The target is a nuclear transport factor 2 family protein from the Terrabacteria group.

Target sequence: MTKDEIQQRIRAIYQDILIDLKVECIDDYFATDYTQVTDHDKVDLAGFKAHLSKLKEVVEKLTVESFKDELVDERQRSVFLRYDVKVLKKDGSEGVVEVYAIFKFNEEGKLVSCRELTQESNRDVQGLGSIS

Starting nanobody, numbered sequentially along the chain: QVQLQESGGGLVQPGGSLRLSCAASGFTLEESKMSWVRQAPGEGREWVSGIRGRSGKTDYADSVKGRFTIARDNVKNTLYLLMDSLKSDDTAVYYCAKRWPGYSWILKNEYESWGQGTQVTVSS

In silico complex, binder last:
């Protein structure tokens, strides 16, 4: 995959999967052996599908204005993204989550792995051990 | 498929101790965010304690700090709640619950799976 192909593919994935929460599109973008690690929690493809379905129940709207940092490595078929997600939940609560994510594509151009860390904007960094 | 089975509840006197167990199957406890949640008669569910996946970091509700200990045995794939200095206010059905992975703030009041619960009764 070229740099441009990686960048176009990751943007399509974000629009269809993260923003529009189209669970039915997952198999078009993700390998069957896909694994994701978010904040040290690991899921396979089935777990990721279940997670998106649950987000669709709880979330009214997700917004990403821009990728603040974007680094592409063609040789490894990988992209690093840093961005903020604005979240509006159906219960009316709102927040912003900062995301640091590394995605890797297989030879077929499907996502095979993601590792990411997330943090709410108003979290006290000194109290990292107090999260439950 | 994810299954959670609680045991070890019972009737105890105030100041007594109990050890609750939660046998898990269909997933690996070491990689999962787990909680103990309790429900007293006629009340809503109350989060009691949690343990984070690989890090194993623990946290507790203020009402149980210093009295309860969450632990896990990754070989047996079993979660524990060690309860000391029990009070009548601790009377409840205790549930083992698997939290959704990641996105803690978005899904903090959501649980992926529950056990059937075990009754703890503290009475003089």
């Amino acid at each position: 995959m070229t740099k441009d192909e990686i960048q176009q593919r990751i943007r399509a994935i974000y629009q269809d999967i993260l923003i529009d929460l189209k669970v039915e599109c997952i198999d078009d973008y993700f390998a069957t052996d896909y694994t994701q690690v978010t904040d040290h929690d690991k899921v396979d493809l089935a777990g990721f599908k279940a997670h998106l379905s649950k987000l669709k129940e709880v979330v009214e709207k997700l917004t990403v204005e821009s990728f603040k940092d974007e680094l592409v490595d063609e040789r490894q078929r990988s992209v690093f993204l840093r961005y903020d997600v604005k979240v509006l939940k159906k219960d009316g609560s709102e927040g912003v989550v900062e995301v640091y994510a590394i995605f890797k594509f297989n030879e077929e151009g499907k996502l095979v792995s993601c590792r990411e860390l997330t943090q709410e904007s108003n979290r006290d960094v000194q109290g990292l051990g107090s999260i439950s | 498929q994810v299954q959670l089975q609680e045991s070890g509840g019972g009737l105890v006197q105030p100041g007594g101790s109990l050890r609750l167990s939660c046998a898990a199957s269909g997933f690996t406890l070491e990689e999962s965010k787990m909680s103990w949640v309790r429900q007293a008669p006629g009340e809503g569910r109350e989060w009691v304690s949690g343990i984070r996946g690989r890090s194993g970091k623990t946290d507790y509700a203020d009402s149980v700090k210093g009295r309860f200990t969450i632990a896990r045995d990754n070989v047996k794939n079993t979660l524990y709640l060690l309860m000391d200095s029990l009070k009548s206010d601790d009377t409840a059905v205790y549930y083992c619950a698997k939290r959704w992975p990641g996105y803690s703030w978005i899904l903090k009041n959501e649980y992926e799976s529950w056990g059937q619960g075990t009754q703890v009764t503290v009475s003089s």

All structures and outcomes here come from computer prediction, not from laboratory measurement.

## Variant 1: E31D+K33R

Q: In the binder's CDR1, E31 grazes the target's D41 and K42, while K33 forms a salt bridge with D41. What does E31D+K33R do?

A: Predicted affinity increases sharply, and this variant becomes the running best. D31 rests against K42 with a hydrogen bond between their backbones, though R33 only brushes D41. The binder's G53 and R54 also gain hydrogen bonds to target D41 and H40, respectively. With charges preserved, a better backbone fit is the likely reason, but neither change can be credited alone.

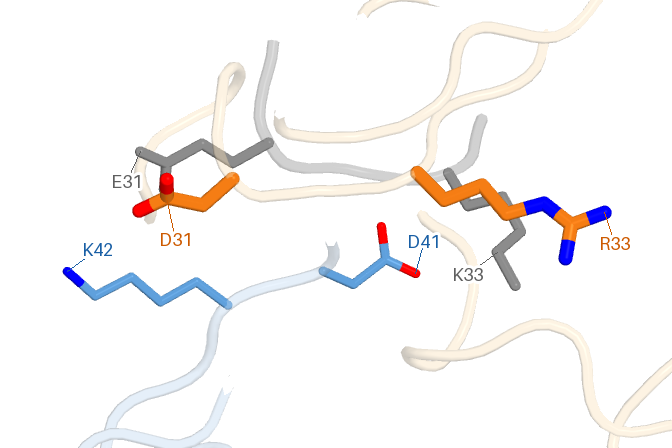
E31D+K33R is shown beside target D41 and K42, with old side chains gray, new ones orange and target residues blue. The close-ups each come from a single predicted structure, whose polar contacts are dashed; the text counts only contacts that most of the models share.

## Variant 2: R54G+Y103F+W105F

Q: R54 in CDR2 contacts target H40 and bonds to its backbone. In CDR3, Y103 leans on target D39, while W105 covers target V87, K89, S93, E94, G95 and E120, with a backbone hydrogen bond to E120. How does R54G+Y103F+W105F fare?

A: It ranks higher, and all three changes carry forward. G54 nearly loses H40, F103 makes a backbone hydrogen bond to D39, and F105 gains target V97 but loses S93 and the E120 bond. The new bond at 103 or glycine's flexibility may outweigh the losses.

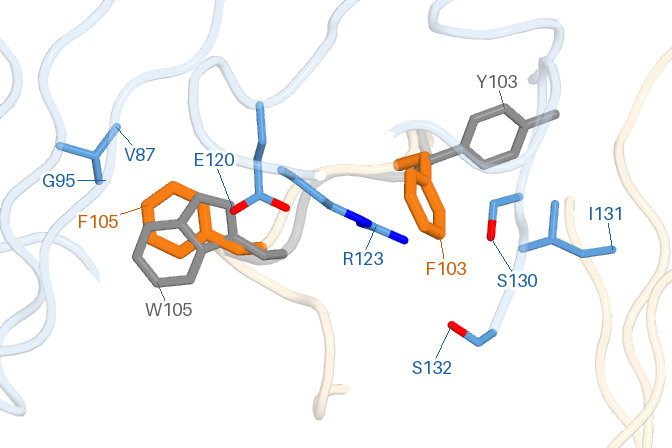
W105F and Y103F appear with target residues including V87, G95, E120 and S130.

## Variant 3: F105W

Q: The binder's F105 lies against target V87, K89, E94, G95, V97 and E120. What happens when F105W puts tryptophan back?

A: The change is predicted to boost binding and is kept. W105 gives up V97 but regains S93 and the backbone bond to E120. Elsewhere, the binder's R33 bonds to the backbone of target D39, and its R52 meets target H40. The larger ring probably fills this patch better, suggesting that the previous gain comes from R54G, Y103F or both.

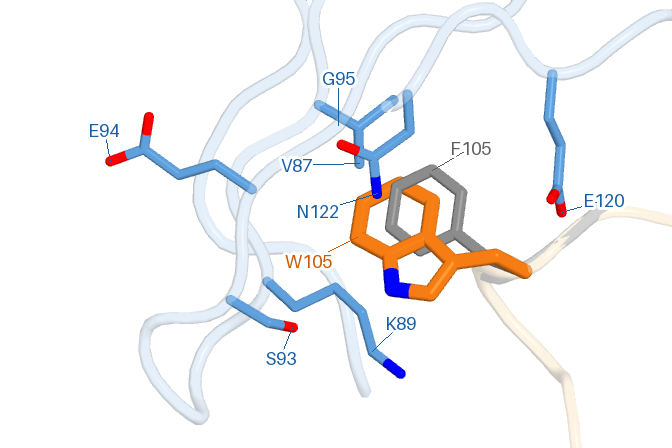
F105W is shown among target V87, K89, S93, E94, G95 and E120.

## Variant 4: S55D

Q: S55 in CDR2 has no consistent contact with the target. Does S55D matter?

A: It is predicted to be helpful and joins the running best. D55 only skims target H40, so the contacts do not really explain the gain. A favorable electrostatic effect near the histidine is one possibility.

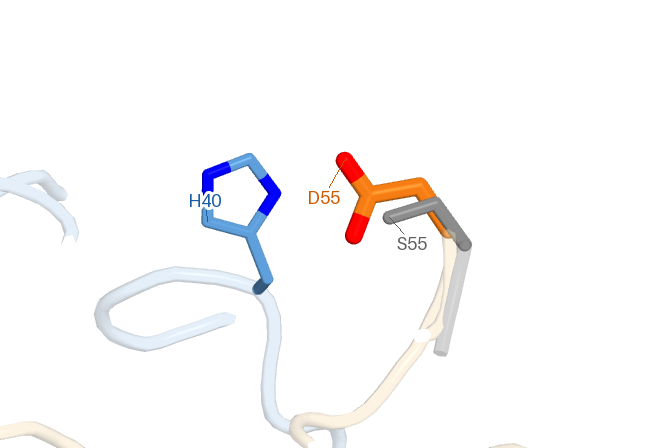
S55D is shown with target H40.

## Variant 5: R33S+F103Y+E110N

Q: The binder's R33 forms a salt bridge with target D41 and bonds to the backbones of D39 and S130. In CDR3, F103 touches S130 and makes backbone bonds to target D39 and T118, while E110 forms a salt bridge with target K54. What follows from R33S+F103Y+E110N?

A: Predicted affinity decreases steeply, so the running best stands. S33 hydrogen-bonds to D41, both S33 and Y103 touch target I131, and N110 hardly reaches target K54 and V58. The binder's R52 and G53 lose hydrogen bonds too. Removing both salt bridges is a plausible cause, though the changes' separate effects are unknown.

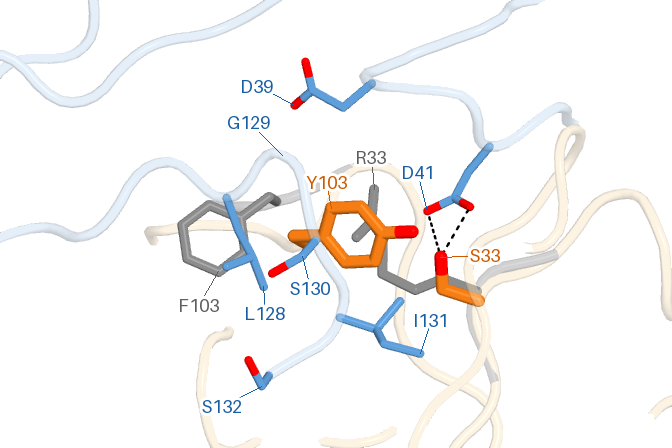
F103Y and R33S appear with target residues including D39, D41, S130 and I131.

## Variant 6: G54H+K57I

Q: In CDR2, G54 grazes target H40, while K57 bonds to the backbone of target G129 and rests on I131. Where does G54H+K57I rank?

A: It ranks lower and is set aside. H54 settles against H40, but I57 cannot make lysine's hydrogen bond and scarcely meets I131. The binder's R99 gains contacts with target I131 and S132, while its R52 and G53 lose their bonds to H40 and D41. The loss of CDR2's polar contacts likely outweighs the gains.

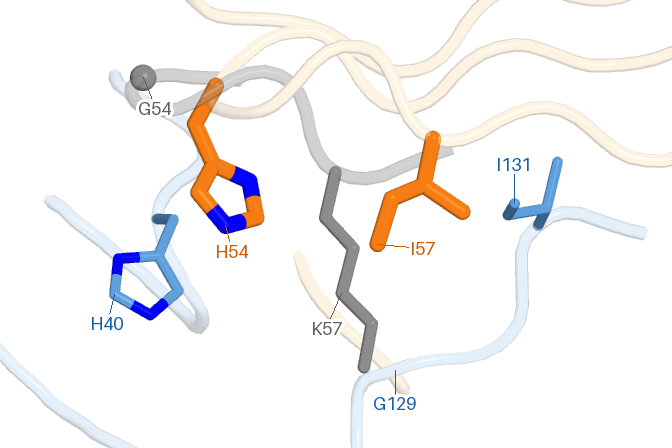
K57I and G54H are shown with target H40, G129 and I131.

## Variant 7: R52Q

Q: R52 in CDR2 hydrogen-bonds to target H40 and lies against both H40 and I131. What is the effect of R52Q?

A: It is predicted to diminish binding, so arginine stays. Q52 still touches H40 but loses the hydrogen bond and I131. Glutamine is polar, yet seems too short to span both partners.

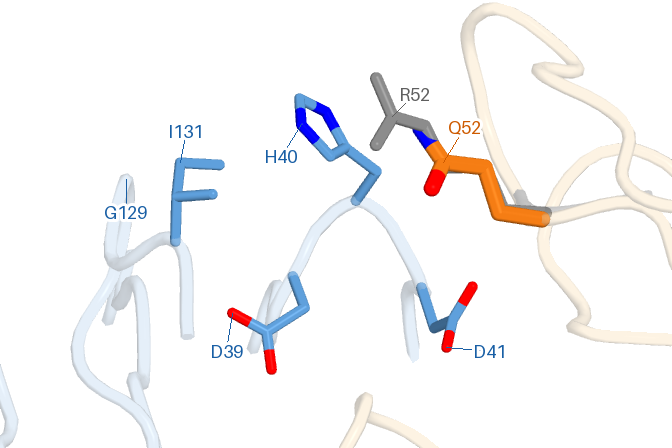
R52Q appears with target residues including H40, D41 and I131.

## Variant 8: R52N

Q: Starting again from the arginine that spans target H40 and I131, how does R52N compare with the running best?

A: This variant ranks far lower and is dropped. N52 loses both partners and only brushes target D41. New contacts from the binder's D55 to H40 and P101 to D41 do not compensate. Asparagine is shorter than glutamine, which supports the idea that reach matters here.

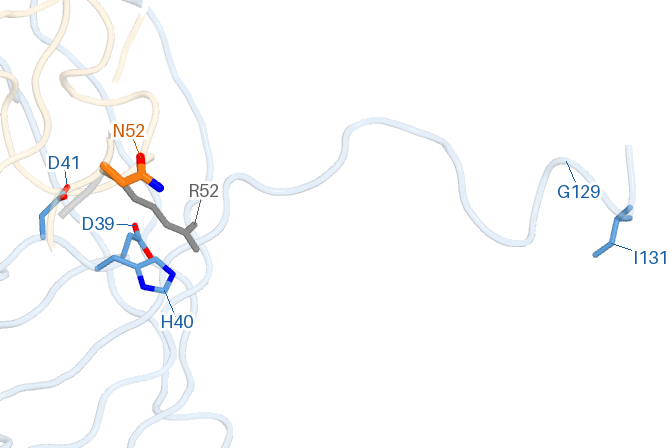
R52N appears with target residues including H40, D41 and I131.

## Variant 9: G102S

Q: G102 in CDR3 makes a backbone hydrogen bond to target D41. What comes of adding a small side chain with G102S?

A: The change is predicted to impair binding and is not kept. S102 loses the bond and makes only glancing contact with target T38, D39, D41 and H51. Glycine may permit a close approach or a backbone shape that serine disfavors.

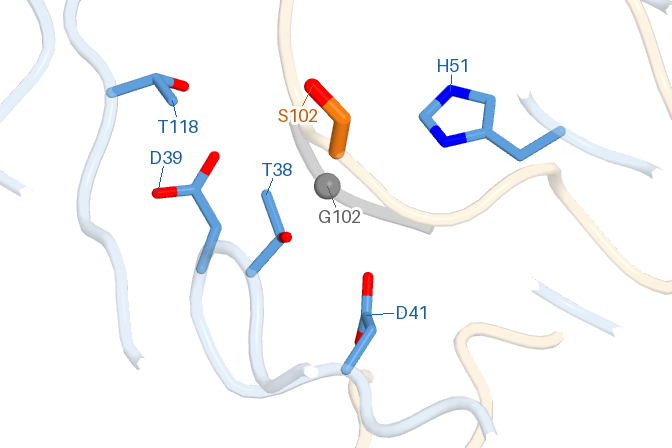
G102S is shown among target T38, D39, D41, H51 and T118.

## Variant 10: S32N

Q: S32 in CDR1 makes faint contact with target D41. How does S32N fare?

A: Predicted affinity decreases, and serine remains. N32 faintly touches target D41 and K42, a difference too small to explain the result.

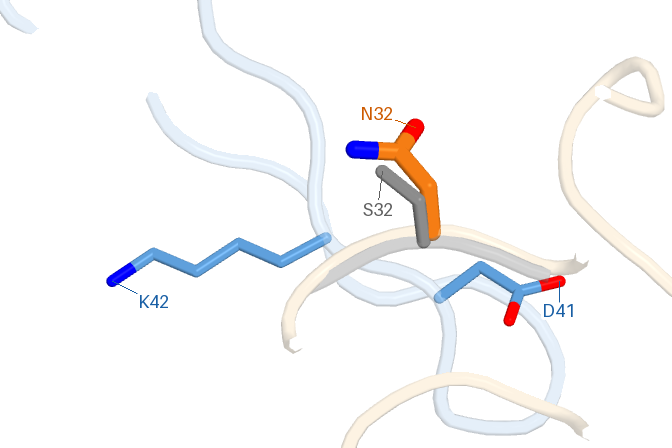
S32N is shown beside target D41 and K42.

## Variant 11: D55H

Q: The binder's D55 sits at the edge of contact with target H40. What does D55H do?

A: It is predicted to be harmful, so D55 stays. H55 finds no lasting partner. Although the binder's I106 gains target L55, its R33 loses the salt bridge with D41 and the bond to D39. Aspartate ranks above both serine and histidine here, perhaps because its charge helps organize nearby binder side chains.

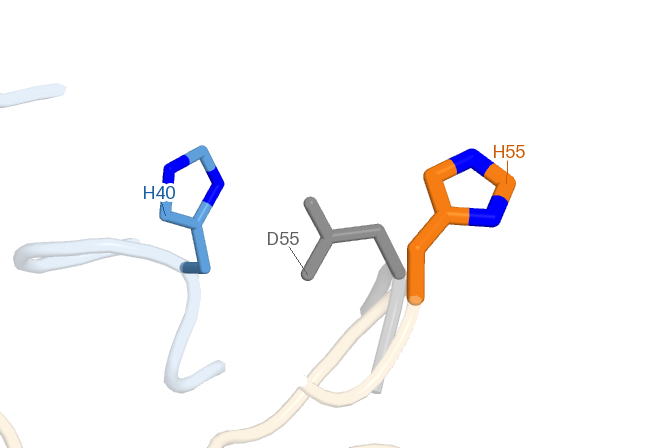
D55H is shown with target H40.

## Variant 12: W100E

Q: W100 in CDR3 lies across A50, H51 and K54 on a target helix. What happens when W100E puts an acid near that lysine?

A: Predicted affinity decreases greatly, and the change is discarded. E100 hydrogen-bonds to H51 and touches K54, but forms no salt bridge and loses A50. This surface apparently favors a broad aromatic ring over a charged group that is costly to pull out of water.

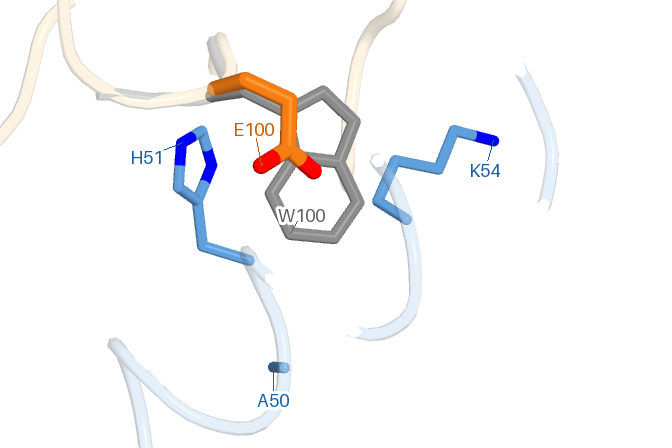
W100E appears with target A50, H51 and K54.

## Variant 13: L107A

Q: L107 in CDR3 nestles against target K54, L55 and V58. Where does L107A rank?

A: It ranks far lower, leaving leucine in place. A107 has no stable target contact. The binder's F103 also loses its bond to D39, and W105 loses target K89 and S93. Leucine's nonpolar bulk probably both grips the helix and positions the rest of the loop.

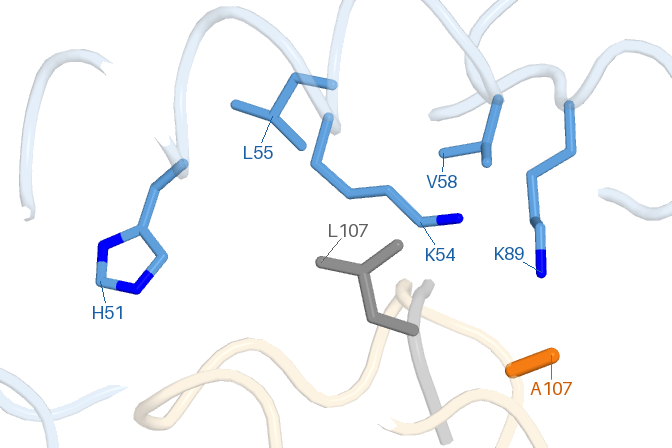
L107A appears with target residues including K54, L55 and V58.

## Variant 14: G53T+P101A+I106P

Q: G53 in CDR2 makes a backbone bond to target D41. In CDR3, P101 touches target V43 and H51, while I106 touches target V87 and makes a backbone bond to K89. What does G53T+P101A+I106P bring?

A: The combination is predicted to impair binding severely and is not carried forward. T53 loses steady contact, A101 makes a backbone bond to H51 but leaves V43, and P106 keeps isoleucine's partners while adding target L55. The binder's D31, R52 and F103 lose their bonds to target K42, H40 and D39. Changing glycine and proline positions may reshape the loops, but no single change can be blamed.

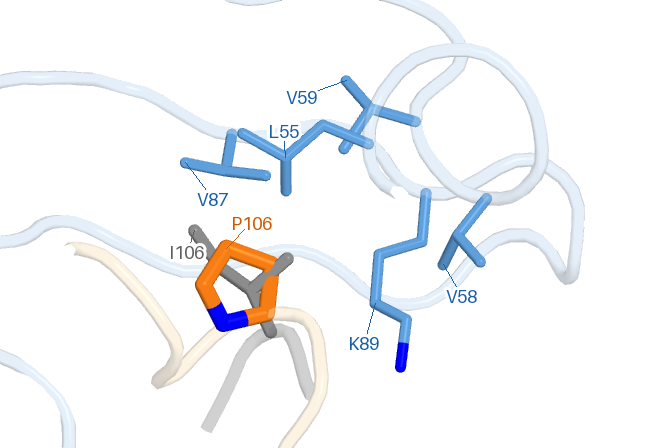
I106P is shown among target L55, V58, V59, V87 and K89.

## Variant 15: R33Y

Q: R33 in CDR1 pairs its charge with target D41 and bonds to the backbones of D39 and S130. What is the effect of R33Y?

A: It is predicted to be very harmful, so R33 is retained. Y33 rests on target I131 and makes none of those polar links. The binder's I106 gains target L55, but G53 loses its D41 bond and E110 its snug fit against target K54. As the serine-containing variant also suggests, this site likely needs a long, positive hydrogen-bond donor.

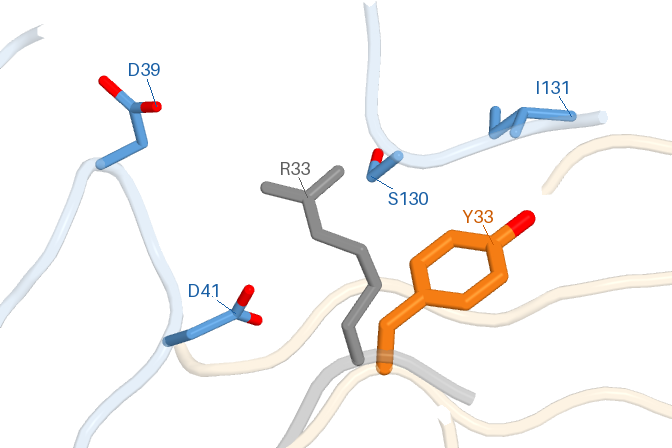
R33Y is shown with target D39, D41, S130 and I131.

## Variant 16: G102Q

Q: The binder's G102 bonds to target D41 through its backbone. How does the longer polar side chain of G102Q fare?

A: This variant ranks lower, and glycine stays. Q102 reaches target H51 but loses the D41 bond, as serine does. That bond seems to depend on having no side chain here.

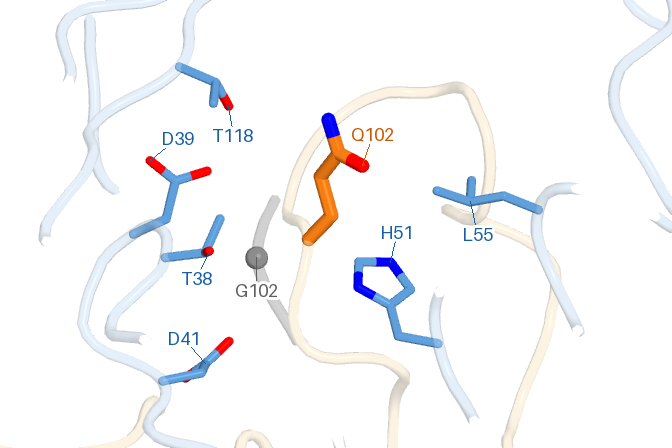
G102Q appears with target residues including D39, D41 and H51.

## The overall best and what the target favors

The overall best is variant 4, which carries E31D+K33R+R54G+S55D+Y103F relative to the start. It ranks far higher than the starting nanobody, and its interface is predicted with confidence.

Final sequence: QVQLQESGGGLVQPGGSLRLSCAASGFTLEDSRMSWVRQAPGEGREWVSGIRGGDGKTDYADSVKGRFTIARDNVKNTLYLLMDSLKSDDTAVYYCAKRWPGFSWILKNEYESWGQGTQVTVSS

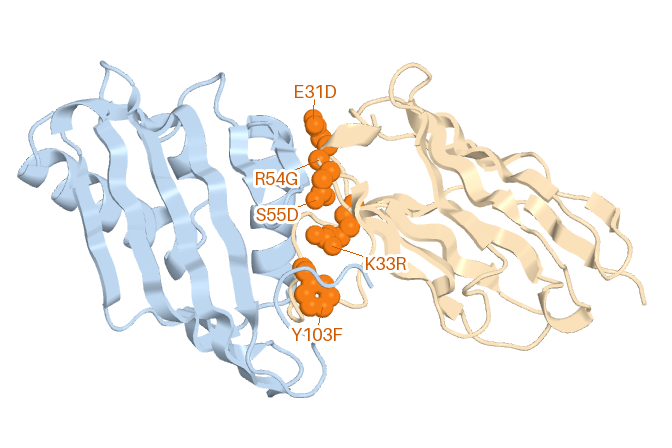
The whole final complex shows the target in pale blue and the binder in pale orange, with side chains that differ from the start as orange spheres.

Along the target's D39 to K42, the predictions favor a network of polar contacts. The binder supplies long arginines at 33 and 52, glycines at 53 and 102, and further backbone bonds from D31 and F103. Nearby, its K57 reaches target G129 and I131, and aspartate is preferred at 55 despite little direct contact.

On the target's helical surface from A50 to V58, they favor large hydrophobic side chains, the binder's W100 and L107, with P101 alongside and E110 pairing with target K54. The patch around target V87 and K89 takes the binder's I106 and prefers tryptophan to phenylalanine at 105. Support for binder positions 31, 53, 57, 101, 103, 106 and 110 is less direct, since they change only in combinations.

The predictions argue against shortening the binder's R52 or L107, replacing R33 with a neutral residue, making W100 acidic or adding a side chain at 102. In these models, a new contact tends not to make up for disturbing the hydrogen bonds around target D41.